Target, a DUF86 domain-containing protein from a Phycisphaerae bacterium: MSPRSPLARLDDMLEAVEKILRYTAGMTSDQLQADAKTLDAVIMNFSVLGEAASAVPDGIQSRWPDIPWRVITDMRNVITHQYFKVSPEILWETIQTQAPPLAEQLRDLVRTLEGESP

Starting binder, a nanobody of 121 residues: QVQLVESGGGSVQAGGSLRLSCAASGVLDNIYGLGWFRQAPGKQREFVAAIAKRGGSTYYADSVKGRFTITRDNAKNTMYLQMDSLKPEDTAVYYCNAYRYSRGLFSYVYWGQGTQVTVSS

Backbone model:
């Protein structure tokens, strides 16, 4: 697996969060739980989010300390070992309350770094 | 064990302003995330604004950027939403929330009871 630039990894994080939001738009919690394909896609994108975060250099993480980098990085491990123990309500509330502000934080971060590129 | 109480809602003409408050009480150890969401009749609850725990960074939905300002008073455990240049489209019940991480991003989320904001054209 080839290394990717920090900006590419941040783009991967943003895309994963945006996919979670897009895939669940217009759904209820019960509809998500009844849609195994969408549920699997959402869980995969939480794992992608964690994988990408783990590859973001410390120097960038320290510039945005309000992003919960360590919590996000843990998502891959949580998904691999324990996601089936997460209640539908916890999953749903996490999507509804945390994905939107995280997307805004990542958009701001990506925009900032793009403005620094020659 | 965490209680959130919103206040400051009401009726206002388009172009007017309101300031919402969200007071937190109870066991507040390790509470993260303070934000505002809103729900209009027949629509899903949508994100409005959030303020970060440590650095105080603020984030807004596109529909409210430049018009709404979120702030926090840590000594009072209270969050505020200043809403300026209000539009009829801002009519909704406004909820504040807080959360505590459980496993990774998966969280226990606490909601207030909501406060009605009505904006007349």
């Amino acid at each position: 697996m080839s290394p990717r630039s920090p900006l590419a990894r941040l783009d991967d994080m943003l895309e994963a969060v945006e996919k979670i939001l897009r895939y669940t738009a217009g759904m209820t919690s019960d509809q998500l739980q009844a849609d195994a394909k969408t549920l699997d896609a959402v869980i995969m994108n939480f794992s992608v989010l964690g994988e990408a975060a783990s590859a973001v250099p410390d120097g960038i993480q320290s510039r945005w300390p309000d992003i919960p980098w360590r919590v996000i990085t843990d998502m891959r491990n949580v998904i691999t070992h324990q996601y089936f123990k997460v209640s539908p309500e916890i999953l749903w509330e996490t999507i509804q309350t945390q994905a939107p502000p995280l997307a805004e934080q990542l958009r701001d971060l990506v925009r900032t770094l793009e403005g620094e590129s020659p | 064990q965490v209680q959130l109480v919103e206040s400051g809602g009401g009726s206002v003409q388009a172009g007017g302003s309101l300031r919402l408050s969200c007071a937190a009480s109870g066991v507040l150890d390790n509470i993260y995330g303070l934000g505002w969401f809103r729900q209009a009749p027949g629509k899903q609850r949508e994100f409005v604004a959030a303020i970060a725990k440590r650095g105080g960074s603020t984030y807004y939905a596109d529909s409210v950027k430049g018009r709404f300002t979120i702030t926090r008073d840590n000594a009072k455990n209270t969050m505020y939403l200043q809403m300026d240049s209000l539009k009829p489209e801002d009519t909704a019940v406004y909820y504040c929330n807080a959360y505590r991480y459980s496993r990774g991003l998966f969280s226990y989320v606490y909601w207030g009871q909501g406060t009605q904001v009505t904006v007349s054209s």

Residues are numbered sequentially along each chain, without an antibody numbering scheme. Every structure and outcome here is computed, and none has been checked by experiment.

The site is mostly helical. The binder's CDR3 loop lies against a largely nonpolar stretch of the target that includes P68, V71, M75, V78, I90 and T94, while CDR2 meets the target's D66, E104 and Q105. The framework takes part too: binder F37 and W111 rest on target T97, F47 covers target P100 and P101, and K65 forms a salt bridge with target E104. Each trial is compared with the working design, the best so far, which at first is the starting binder.

## Trial 1: Y101→I

The CDR3 mutation Y101→I brings a large loss in predicted complex formation. The tyrosine lies against the target's P68 and V71, whereas the isoleucine variant cannot be placed reliably on the target. Isoleucine is hydrophobic but shorter and branched near the backbone, so it may miss the surface that a flat ring covers.

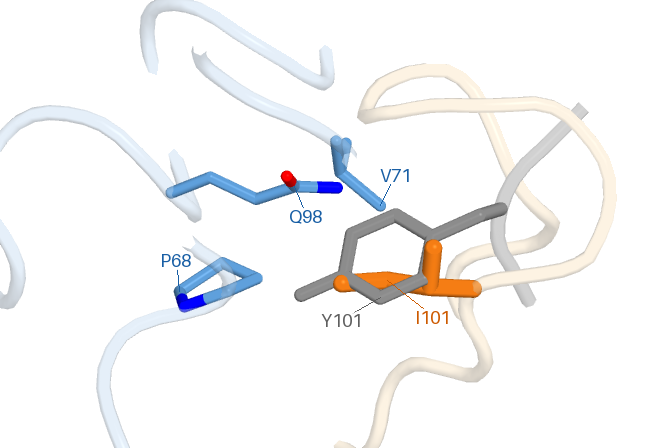
Y101→I near target P68, V71 and Q98, with the old side chain gray, the new one orange and target residues blue. Here and below, any dashes link polar atoms that lie close in one sampled model; only those that persist from model to model count as bonds in the text.

## Trial 2: Y101→M

Predicted binding after Y101→M deteriorates sharply. Methionine is longer and more flexible than isoleucine, yet it also yields no dependable complex. Together, the two results suggest that the target's P68 and V71 suit an aromatic face, and that hydrophobicity alone is insufficient.

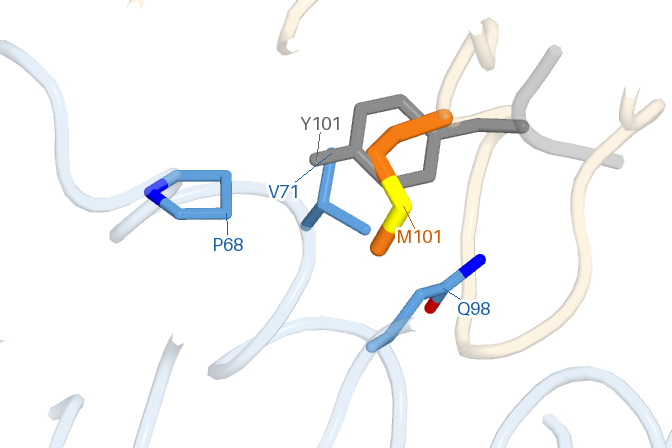
Y101→M beside target P68, V71 and Q98.

## Trial 3: F106→K

Once F106→K is in CDR3, affinity is expected to be much lower. The phenylalanine nestles among the target's M75, V78, V86, L91 and T94, and with lysine the binding mode becomes uncertain. Putting a charge in these mostly nonpolar surroundings would probably cost hydration with little in return.

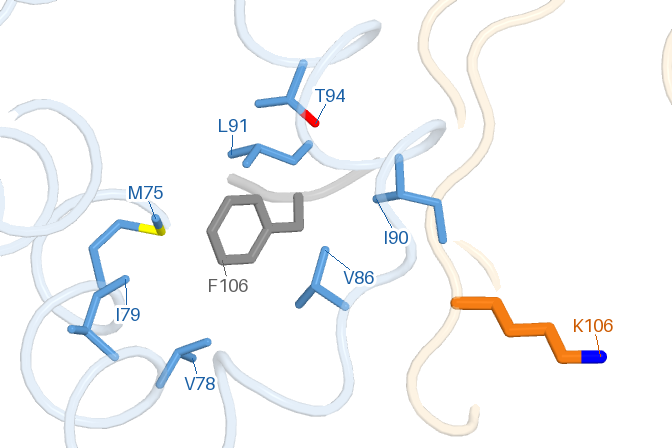
F106→K overlaid on the earlier design's pose, with target M75, V78, I79, V86, I90, L91 and T94.

## Trial 4: G104→N

For G104→N, also in CDR3, the predicted consequence is a large loss. The glycine only grazes the target's V71, D74, M75 and V78, and no convincing complex emerges with asparagine. There may be no room for a side chain, or the loop may need a backbone shape that favors glycine.

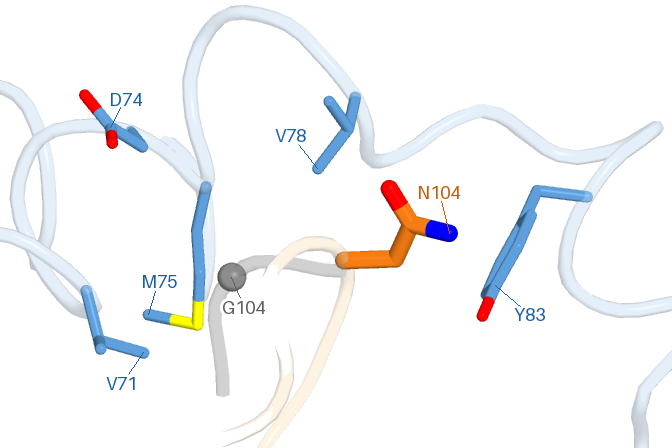
G104→N beside target V71, D74, M75, V78 and Y83.

## Trial 5: A52→G

Modelled binding improves after A52→G in CDR2. The alanine presses against the target's D66, while the glycine hardly reaches it, and binder S57 now packs against that aspartate. Removing the methyl group may let the loop settle more comfortably around the charged side chain. The working design takes on G52.

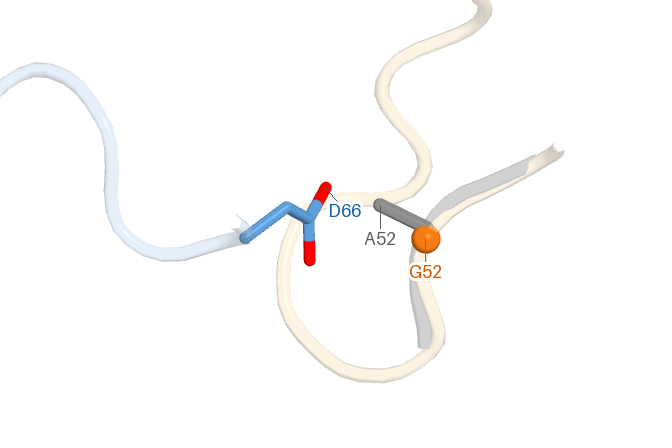
A52→G next to target D66.

## Trial 6: Y59→F and Y101→P

With Y59→F in CDR2 and Y101→P in CDR3, predicted affinity is much lower. Y59 had rested on the target's E104, Q105 and D108, and Y101 on its P68 and V71, but the variant has no reliable placement. Proline removes a ring that already seems important and constrains the backbone. That could be explanation enough, but the cost of losing the Y59 hydroxyl cannot be separated out.

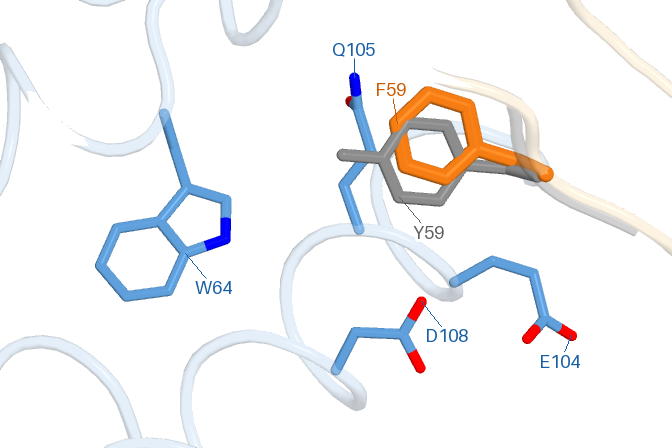
Y59→F with target W64, E104, Q105 and D108.

## Trial 7: G33→L and L105→G

The pairing of G33→L in CDR1 with L105→G in CDR3 gives a predicted gain. Position 33 had no lasting contact, and its leucine now packs against the target's P101, a natural nonpolar partner. Position 105 gives up its packing on target F46, V71, I72 and M75, and as glycine merely brushes V71, D74, M75 and V78.

Other contacts shift too. Binder Y99 gains packing on target T97 and a hydrogen bond to its backbone, and F106 reaches target I90, while S57 loses its hydrogen bonds and packing with target D66. The binder seems to reseat itself, though neither mutation can be credited alone. Both join G52 in the working design.

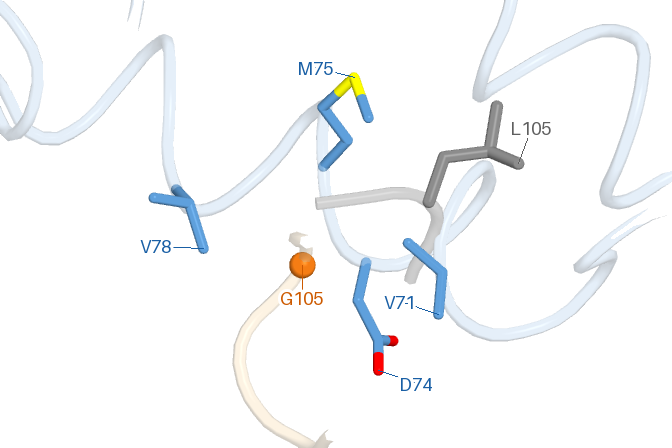
L105→G with the old binder overlaid on the new pose, beside target V71, D74, M75 and V78.

## Trial 8: A50→L

Predicted binding after A50→L in CDR2 falls steeply. The alanine only skims the target's P101. Leucine packs against both P101 and Q105 of the target, but binder L33 loses its own hold on P101. The two leucines probably compete for space, a reminder that a residue can gain contacts while the interface as a whole suffers.

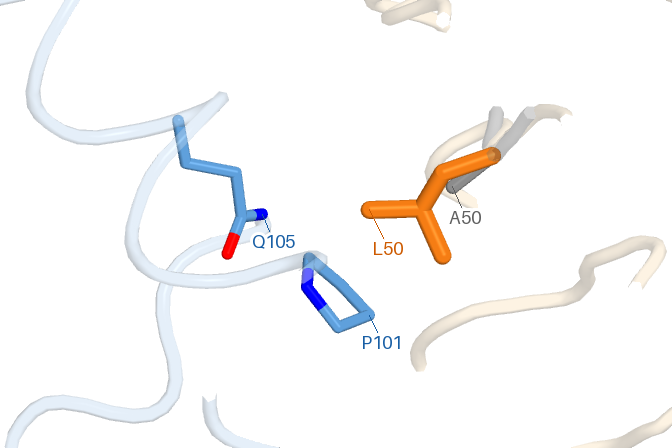
A50→L beside target P101 and Q105.

## Trial 9: Y32→L and G104→L

Once Y32→L in CDR1 and G104→L in CDR3 are in the sequence, expected affinity is far lower. Y32 had lain against the target's P68, with G104 just reaching its D74 and V78, and the variant finds no trustworthy arrangement. Crowding at 104 would agree with trial 4, although losing the ring at 32 may also contribute.

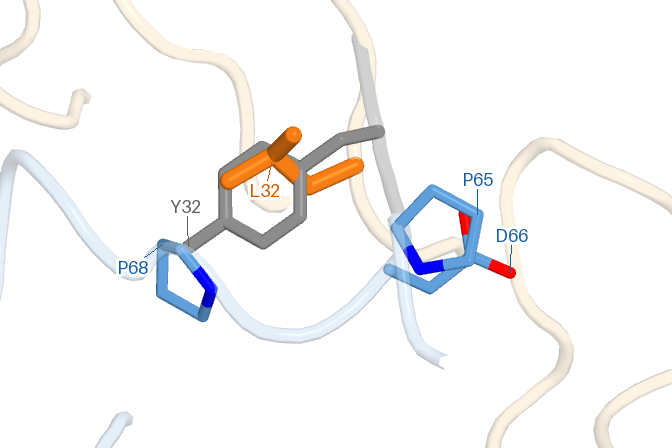
Y32→L overlaid on the earlier design's pose, with target P65, D66 and P68.

## Trial 10: Y59→L

Y59→L on its own means a large loss in predicted complex formation. The tyrosine spans the target's E104, Q105 and D108, and with leucine the complex can no longer be modelled with confidence. This polar patch plausibly suits a long, flat side chain with a polar tip better than a short aliphatic one.

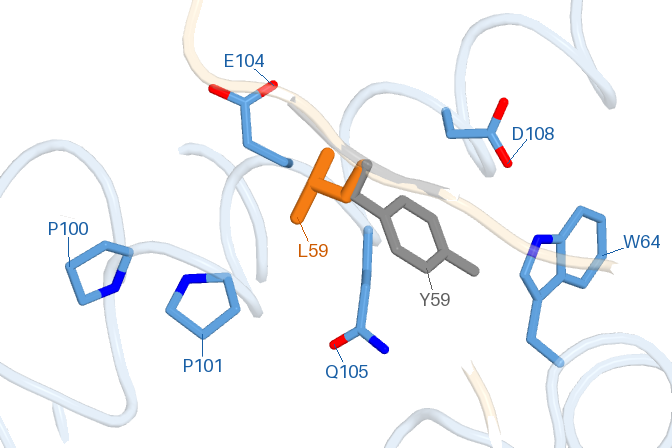
Y59→L overlaid on the earlier design's pose, with target W64, P100, P101, E104, Q105 and D108.

## Trial 11: S102→A

Modelled binding after S102→A in CDR3 remains comparable. Serine and alanine both make only glancing contact with the target's V71, so the hydroxyl appears to contribute little. The working design keeps S102.

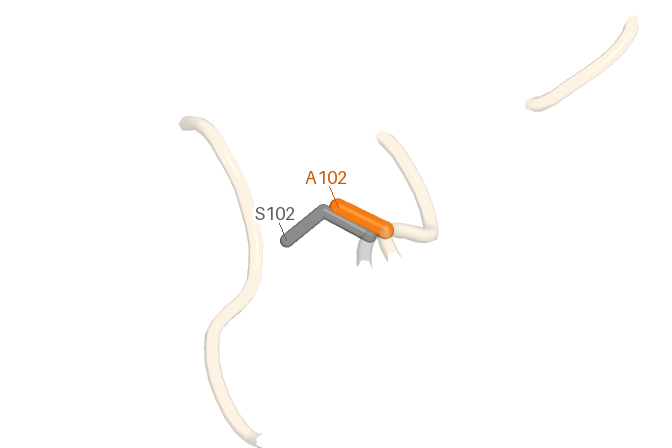
S102→A, with no target residue close enough to be drawn.

## Trial 12: R54→I and F106→Y

With R54→I in CDR2 and F106→Y in CDR3, affinity is predicted to be much lower. R54 had been at the fringe of the target's D66, and F106 among its M75, V78, I90 and T94. The variant has no well-defined binding mode. A hydroxyl may be unwelcome in that nonpolar pocket, and the charge near D66 may be missed, but this trial cannot tell the two apart.

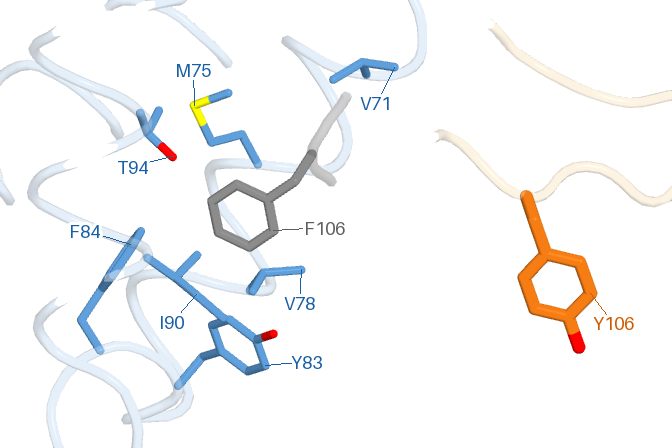
F106→Y overlaid on the earlier design's pose, with target V71, M75, V78, Y83, F84, I90 and T94.

## Trial 13: G105→D

The computed consequence of G105→D is a large loss. The glycine sits lightly against the target's V71, D74, M75 and V78, and the aspartate variant gives no credible complex. Leucine was accommodated here in earlier designs, so charge is a likelier cause than size: the carboxylate would face nonpolar residues and the like-charged D74.

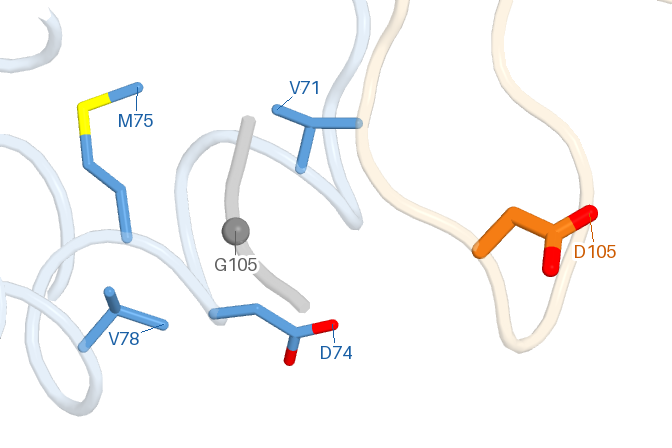
G105→D overlaid on the earlier design's pose, with target V71, D74, M75 and V78.

## Trial 14: Y32→W

Predicted binding deteriorates after Y32→W. Tryptophan packs against the target's P68 as the tyrosine did, but binder Y101 loses its contact with that proline. The larger ring may be edging its neighbor off a surface they had shared.

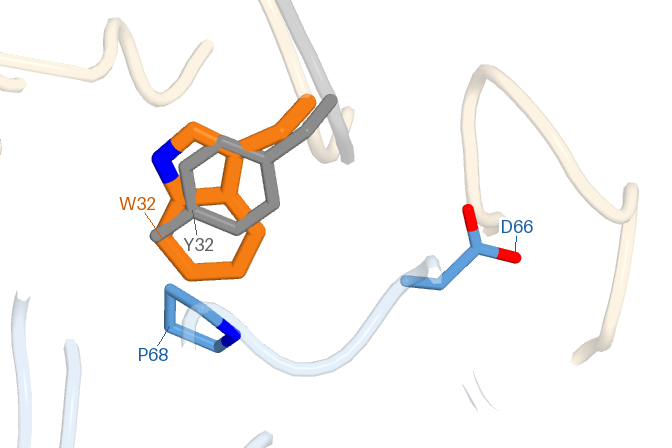
Y32→W beside target D66 and P68.

## Trial 15: F106→H

Once F106→H is in place, expected affinity is much lower. The phenylalanine packed against the target's M75, V78, I90 and T94, whereas the histidine variant cannot be positioned with any certainty. Histidine keeps a flat ring, but a smaller and more polar one, which suggests that aromaticity alone does not satisfy this pocket.

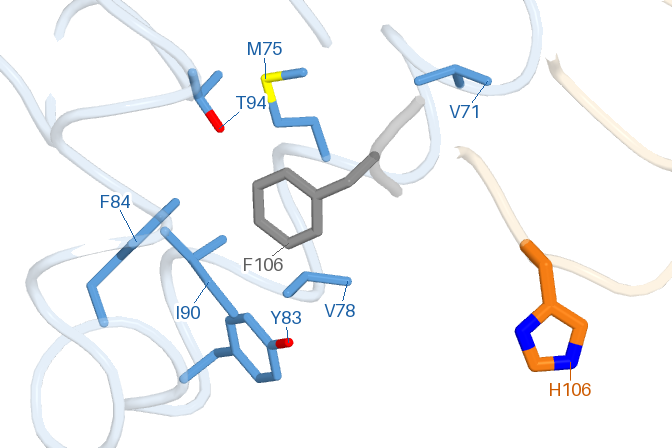
F106→H overlaid on the earlier design's pose, with target V71, M75, V78, Y83, F84, I90 and T94.

## Trial 16: F106→A

F106→A brings a large predicted loss. Alanine makes no persistent contact with the target, and binder Y99 also stops packing against target T97. Since alanine adds neither charge nor polarity, the pocket apparently needs filling, and the phenylalanine may steady the rest of CDR3.

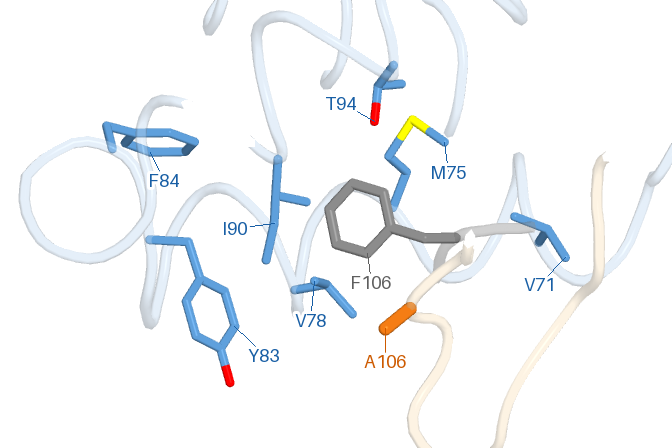
F106→A with target V71, M75, V78, Y83, F84, I90 and T94.

## Trial 17: S57→R

Predicted binding after S57→R in CDR2 improves. The serine has had no stable contact since trial 7. Arginine forms a salt bridge with the target's D108, packs against its W64 and hydrogen-bonds to the backbone of its R63. Binder Y59 also gains packing and a hydrogen bond with target D66. A long, positive side chain seems well matched to this acidic edge, and R57 enters the working design.

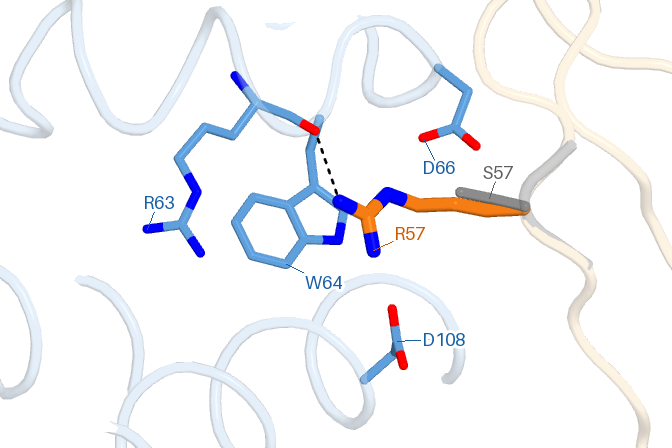
S57→R with target R63, W64, D66 and D108.

## The resulting design

The best design overall carries G33→L, A52→G, S57→R and L105→G. Its interface is modelled with confidence, and it is predicted to bind far better than the starting nanobody.

Final sequence: QVQLVESGGGSVQAGGSLRLSCAASGVLDNIYLLGWFRQAPGKQREFVAAIGKRGGRTYYADSVKGRFTITRDNAKNTMYLQMDSLKPEDTAVYYCNAYRYSRGGFSYVYWGQGTQVTVSS

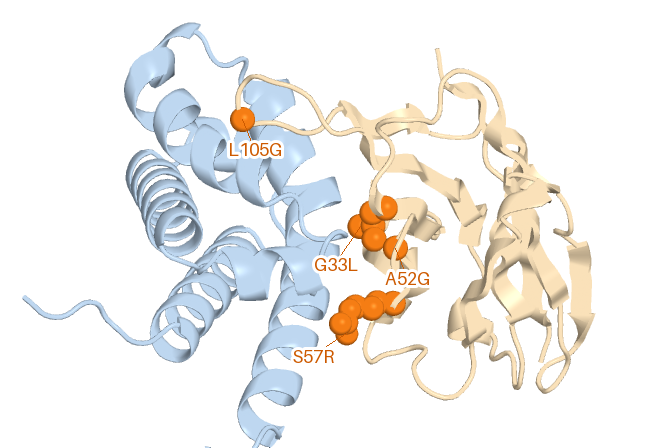
The whole final complex, with the target pale blue, the binder pale orange and side chains that differ from the start as orange spheres.

## What this target wants

The predictions favor aromatic side chains at the core of the interface. Binder F106 supplies a large nonpolar ring for the target's V78, I90 and T94, and charged, polar or small replacements fare badly. Y101 covers target P68 and V71, where aliphatic residues are poor substitutes, and shares P68 with Y32. Y59 lies across target D66, E104, Q105 and D108.

Around these, the models favor arginine at binder position 57 to reach target D108, and leucine at 33 against target P101, tested only together with glycine at 105. Binder Y99, F37 and W111 on target T97, F47 on target P100 and P101, and the salt bridge from K65 to target E104 complete the main contacts, although none was mutated.

Elsewhere the predictions favor staying small, with glycine at binder positions 52 and 104, alanine at 50, and either serine or alanine at 102. They argue against a negative charge at 105, near target D74, and against extra bulk at 32 or 50, where a larger side chain appears to displace a neighbor from the target.